Reshaping a nanobody's interface with Rae1

The nanobody covers a patch of a Rae1 protein homolog made of beta strands and their connecting loops. Two tryptophans, along with valines and a leucine, give this surface a greasy character, while the loops offer backbone groups for hydrogen bonds. All structures and binding outcomes here are predictions, with no affinity measurements behind them.

Target sequence: MHTGPVLDVCWSDDGSKVFTASCDKTTKMWDLNSNQTIQIAQHEDPIRTIHWIKAPNYSCVMTDSLDKTLKFWDTSSPNPMMTSRVNLL

Starting nanobody: QVQLVQSGGGLVQAGGSLRLSCAASVRISDLLLMGWYRQAPGKQRELVADIYMNGRTRYADSGKGRFTISRDNAKNTVYLQMNRLKPEDTAVYYCHAGSPDSLGDRAWGQGTQVTVSS

In silico complex, binder last:
Amino acid sequence: MHTGPVLDVCWSDDGSKVFTASCDKTTKMWDLNSNQTIQIAQHEDPIRTIHWIKAPNYSCVMTDSLDKTLKFWDTSSPNPMMTSRVNLL
Amino acid sequence: QVQLVQSGGGLVQAGGSLRLSCAASVRISDLLLMGWYRQAPGKQRELVADIYMNGRTRYADSGKGRFTISRDNAKNTVYLQMNRLKPEDTAVYYCHAGSPDSLGDRAWGQGTQVTVSS
């Protein structure tokens, strides 16, 4: 359960997983087949947008946060694959 | 708490069609998804179709090409159009819904029997 409003949602390419981005600074993955919900992302500030990204040999989730970072997450790991700082002007 | 009221269903001959309806007690534009599962005697409940908040749909292989899920936000209702029905489609059909407030803790409708005679 999120402790703050959900700001954005995305789905895996086969639709079996739902990802929520929240003001509580987390993303949760809801696996519709197993009905399991787990946290897969964490930021220092609310997460504004979330995107599913498919590559030939893997898939990842990108989160955009008010903490001025973009993070890329392997849904099988609790740590970000990559963090990129967003410049604000 | 989301309440789901189902309608439609019944007995139909093979090759026939039925439309199932599921009305929600809340605005369905606020739900992450709605859809149907079905359960045949002696089998586990299985996915039939989902429609997501953004309008994307997902179908189980067993009904792909024959079943169509749709929604009418003004009526807070989701529909399952089932065409070219087969005896294998005989089951109790359950509407479900998920909300941002209760991930994993889905709301379920009361179920409706669909019986397809050969």

Numbering is sequential along each chain, not by an antibody scheme. Residues belong to the binder unless labelled as the target's.

At the start, the binder's CDR1 loop lies against target V9, W30 and L32, CDR2 covers target W11 and the loop after it, and CDR3 reaches target residues including V6, K28 and N35. Each trial makes two replacements in the parent, the best design so far.

1. Q: Would Y52T/R56N be a stronger or weaker binding candidate? A: Weaker, by prediction. In the parent's CDR2, Y52 rests on target W11, G15 and L32, and both Y52 and R56 hydrogen-bond to target backbone. The variant has no reliable pose, perhaps because the shorter side chains cannot reach these partners.

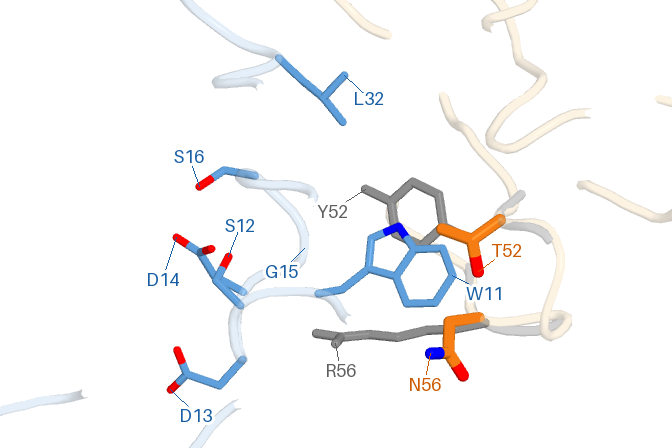
Y52T/R56N laid onto the parent's pose near target W11, D13 and G15, with old side chains gray, new ones orange and target residues blue. The close-ups each come from a single predicted structure, whose polar contacts are dashed; the description keeps to bonds found in a majority of the models.

2. Q: Does Y52H/T57I bind at least as well as the parent? A: Yes, it is predicted to surpass it, and becomes the parent. H52 keeps target W11 but gives up target G15 and L32, while position 57 makes no steady contact either way. Binder L32 gains target V18, so the smaller ring may let the interface resettle, though either replacement could be responsible.

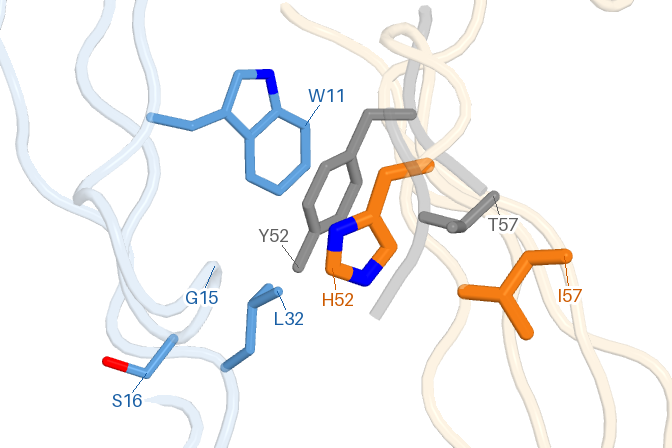
Y52H/T57I with target W11, G15, S16 and L32.

3. Q: Is H52L/P100A a gain, a loss or neutral for binding? A: A predicted loss. L52 adds target G15 and L32 to its contacts, and A100 in CDR3 still meets target V6, but D101 loses its backbone hydrogen bond to target H2. Proline's rigidity may have held that neighbour in place.

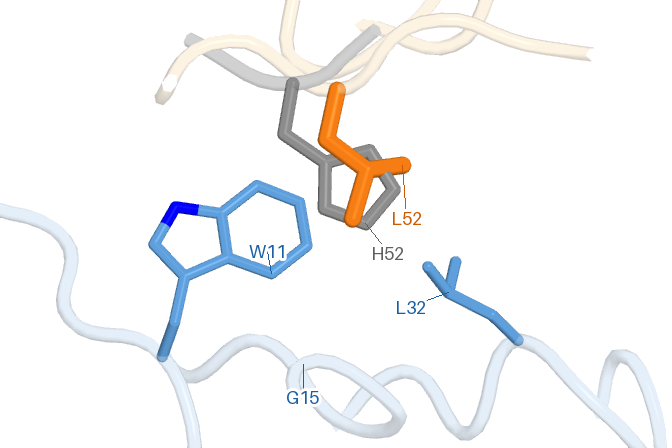
H52L with target W11, G15 and L32.

4. Q: Does H52F/P100F affect binding? A: It seems to: predicted binding weakens sharply. H52 sat against target W11 and P100 against target V6, and the variant cannot be placed with confidence. Two phenyl rings may be more than these sites can accommodate.

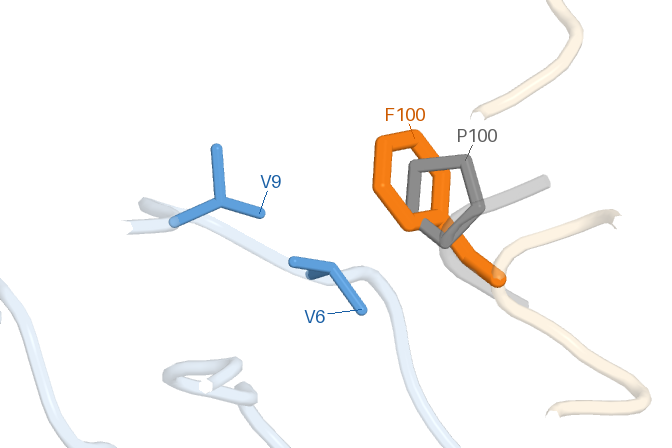
P100F with target V6 and V9.

5. Q: Would D101Y/L103E make a stronger or weaker binder? A: Much weaker, the prediction says, with no dependable pose. In the parent, D101 bonds through its backbone to target H2, and L103 lies against target K28, W30 and T37. Burying glutamate there may cost more than the nearby lysine repays.

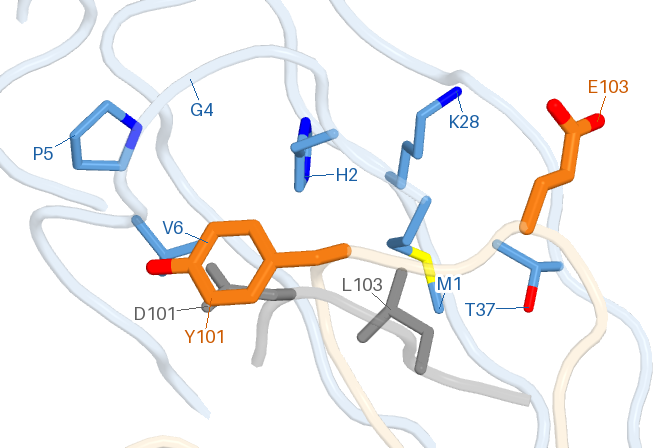
D101Y/L103E near target H2, K28 and T37.

6. Q: Does L32F/D101S clear the bar set by the parent? A: No, it is predicted to fall far short. Binder L32 nestles among target V9, W11, V18 and W30, where phenylalanine may be too bulky. Serine could also disturb the backbone bond to target H2, but no trustworthy pose emerges to check either idea.

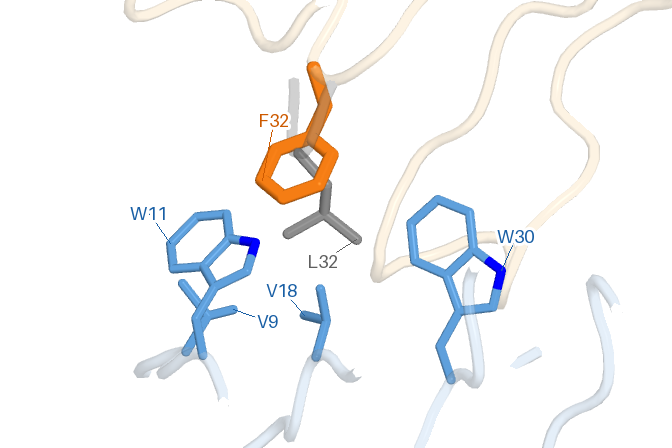
L32F with target V9, W11, V18 and W30.

7. Q: Gain, loss or neutral for H52F/R106N? A: A large computed loss, with no settled pose. R106 lay on target W30 and hydrogen-bonded to the backbone of target L32, a reach asparagine probably lacks. Phenylalanine in place of the histidine at target W11 may also contribute.

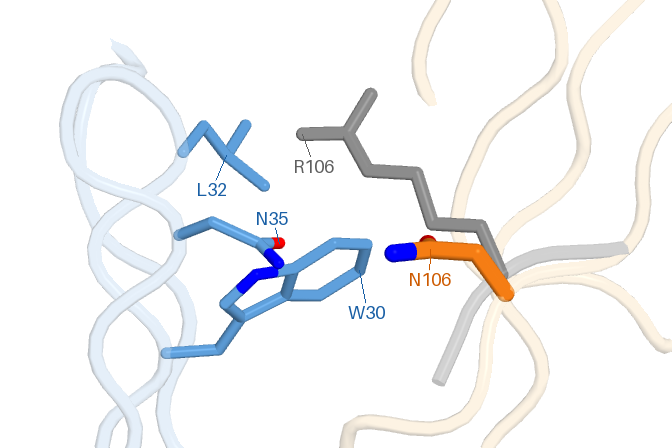
R106N laid onto the parent's pose, with target W30, L32 and N35.

8. Q: Does R56P/G104I change binding? A: Yes, modelled binding drops steeply, and the placement becomes uncertain. R56 lined the target's D13 to G15 loop, and the backbone of G104 bonded to target N35. Proline and branched isoleucine both restrict the backbone, which could distort CDR2 and CDR3.

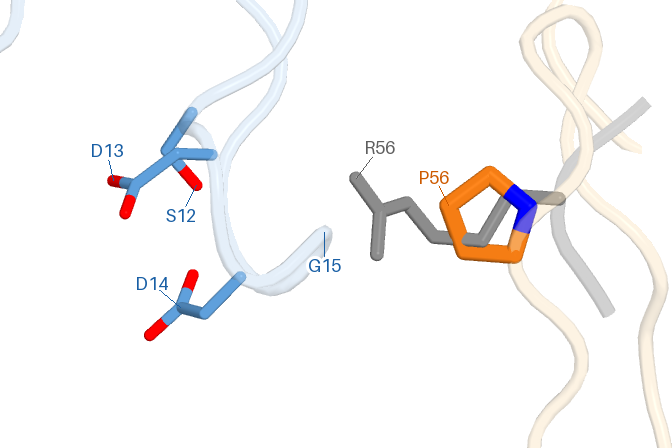
R56P with target S12, D13, D14 and G15.

9. Q: Is S102T/G104K a stronger or weaker candidate? A: Far weaker, as computed, and without a convincing pose. S102 only grazes target M1, so suspicion falls on position 104, where a long lysine may not fit as close to target N35 as glycine does.

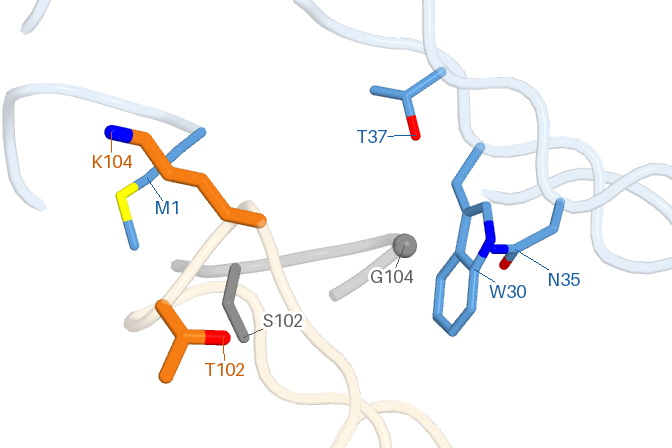
S102T/G104K laid onto the parent's pose, with target M1, W30, N35 and T37.

10. Q: Is L103H/R106Q at least as good as the parent? A: No, its predicted binding falls short. Both original side chains touched target W30. The variant adopts a different pose, with H103 brushing target M81 and Q106 meeting target M82 and bonding to the backbone of target T83. The shift suggests that CDR3 has lost its hold on the original site.

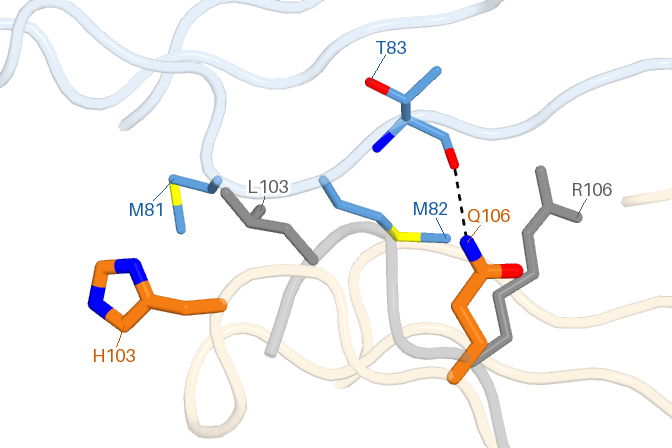
L103H/R106Q with the parent laid onto the new pose, beside target M81, M82 and T83.

11. Q: Does R58I/S102I count as gain, loss or neutral? A: A heavy predicted loss, leaving no clear pose. R58 in CDR2 touched target L32 and hydrogen-bonded to target N33, and an isoleucine side chain cannot form such a bond. That may matter more than the faint contact between S102 and target M1.

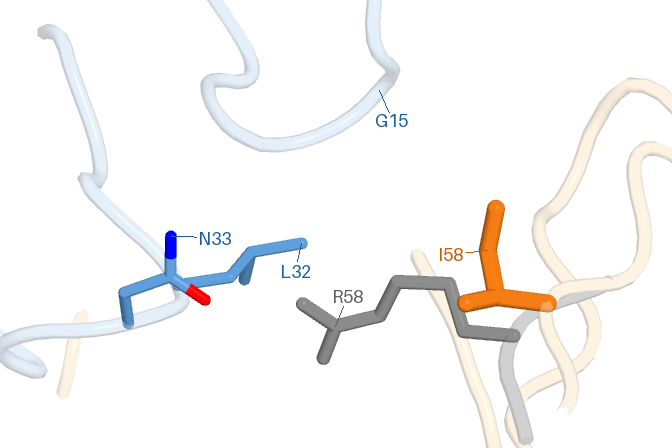
R58I with target G15, L32 and N33.

12. Q: Does R56Y/G104F alter binding? A: It appears to: computed binding is much weaker, and no pose is well supported. Tyrosine may not reproduce arginine's bond to the backbone of target D13, while a ring at 104 could crowd target N35.

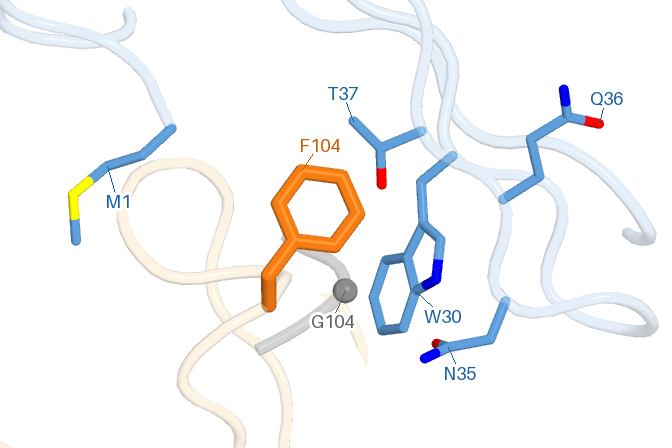
G104F laid onto the parent's pose, near target W30, N35 and T37.

13. Q: Would L33M/L103F be stronger or weaker? A: Stronger, by prediction, and it becomes the parent. M33 in CDR1 keeps leucine's contacts with target W30 and L32. F103 retains target K28, W30 and T37 and adds target V18, T20 and M29. Broader packing may outweigh the lost hydrogen bonds to target H2 and N35, although flexible methionine could also be helping.

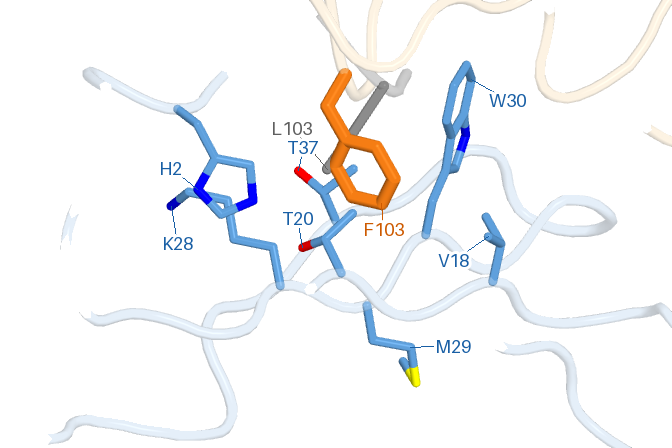
L103F near target V18, T20, K28, M29, W30 and T37.

14. Q: Does G98N/F103L measure up to the parent? A: Yes, it is predicted to do better, and is carried forward. G98 in CDR3 only skimmed target W30, whereas N98 sits against it. The restored leucine gives up target V18 and M29, but binder L32 regains target V18, and M53 picks up target V9 and W11. Fuller cover of the tryptophans may explain the gain, which does not require a ring at 103.

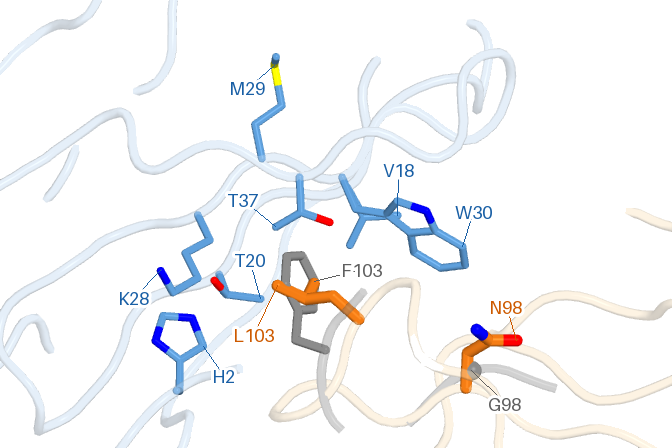
G98N/F103L near target V18, T20, K28, W30 and T37.

15. Q: Is L32W/L103K a gain, a loss or neutral? A: A large modelled loss, with no credible pose. The two leucines share target W30, with binder L32 also touching target W11 and V18. Tryptophan may overfill that space, and lysine at 103 would bring a positive charge close to target K28.

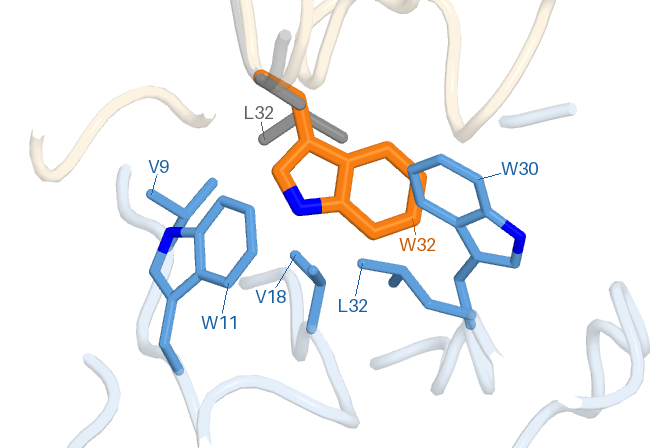
L32W laid onto the parent's pose, near target V9, W11, V18 and W30.

16. Q: Does R56Y/S102L make a difference to binding? A: Yes, it is expected to weaken greatly, and the pose is unresolved. In this parent R56 only brushes the target's D13 to G15 loop, and S102 hardly meets target M1. Such light contacts do not explain the drop.

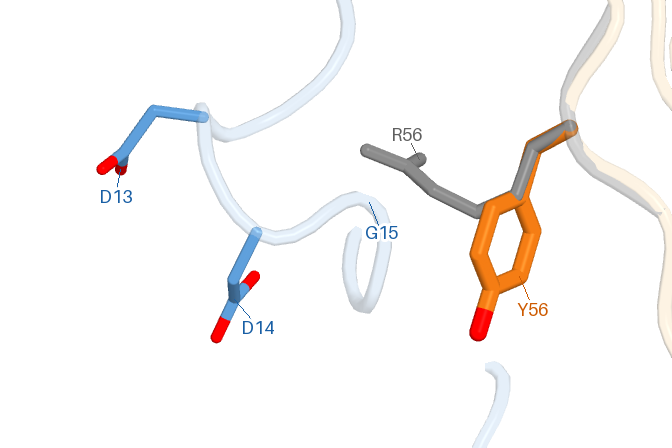
R56Y laid onto the parent's pose, with target D13, D14 and G15.

17. Q: Would G104F/R106S bind more strongly or more weakly? A: Far more weakly, in the prediction, with no reliable placement. Both original residues now touch target N35 only lightly. Glycine may therefore matter for its small size or the loop shape it allows.

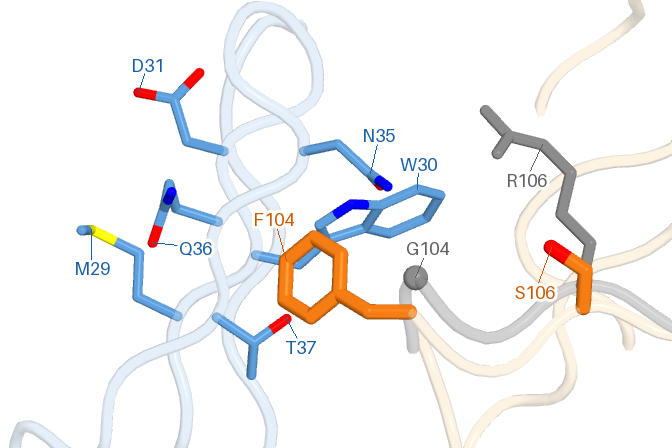
G104F/R106S laid onto the parent's pose, near target W30, N35 and T37.

18. Q: Does L103W/R106P at least match the parent? A: No, it falls far below in predicted binding. W103 keeps leucine's partners, target T20, K28, W30 and T37, while P106 makes no steady contact. Despite some new contacts elsewhere, binder L32 loses target W11 and V18, and D101 loses its bond to target H2. The large ring or the proline may be nudging the loops out of position.

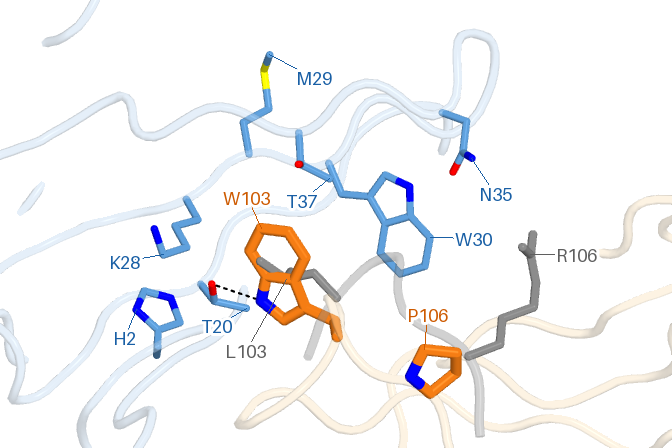
L103W/R106P near target T20, K28, W30, N35 and T37.

19. Q: Gain, loss or neutral for M53V/G104F? A: A large predicted loss, with the pose in doubt. M53 in CDR2 spans target V9 and W11, which valine may be too short to do. Phenylalanine adds bulk where glycine skims target W30, N35 and T37.

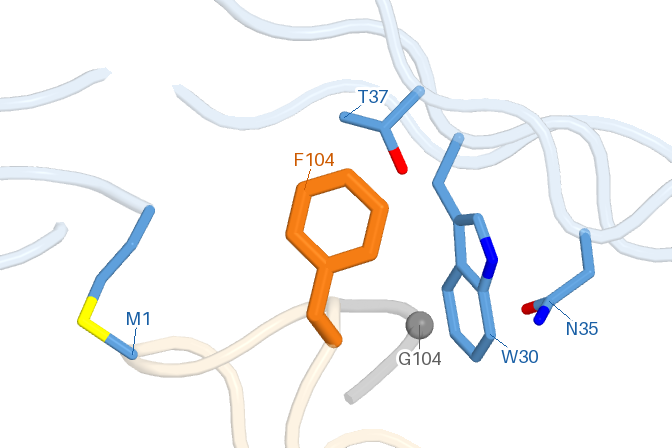
G104F with target M1, W30, N35 and T37.

The best design comes from trial 14 and carries L33M/Y52H/T57I/G98N. It is predicted to bind far better than the starting nanobody, and its interface is modelled with confidence.

Final sequence: QVQLVQSGGGLVQAGGSLRLSCAASVRISDLLMMGWYRQAPGKQRELVADIHMNGRIRYADSGKGRFTISRDNAKNTVYLQMNRLKPEDTAVYYCHANSPDSLGDRAWGQGTQVTVSS

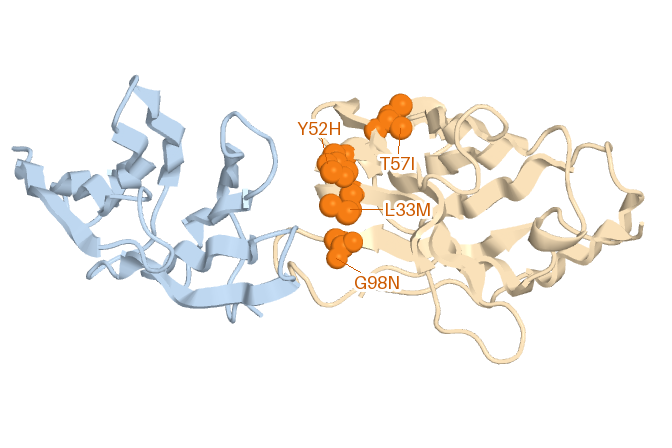
The final complex, with the target pale blue, the binder pale orange and side chains that differ from the start as orange spheres.

What does this target want from a binder? The predictions favor moderately sized side chains gathered around target W11 and W30. Binder L32 bridges both tryptophans, H52 and M53 cover target W11, and M33, N98 and L103 cover target W30. Position 103 suits leucine or phenylalanine. Nearby, P100 rests on target V6 and V9, and the backbone of D101 bonds to target H2.

The predictions also favor keeping glycine at 104 and arginine at 56, 58 and 106, since every variant replacing one of them fares worse, even though none is a main contact in the final design. They argue against aromatic rings at 32, charged residues at 103, and replacing H52 or P100. Because the replacements come in pairs, these preferences are inferences, best supported where a position gives the same result with several partners, as G104 does.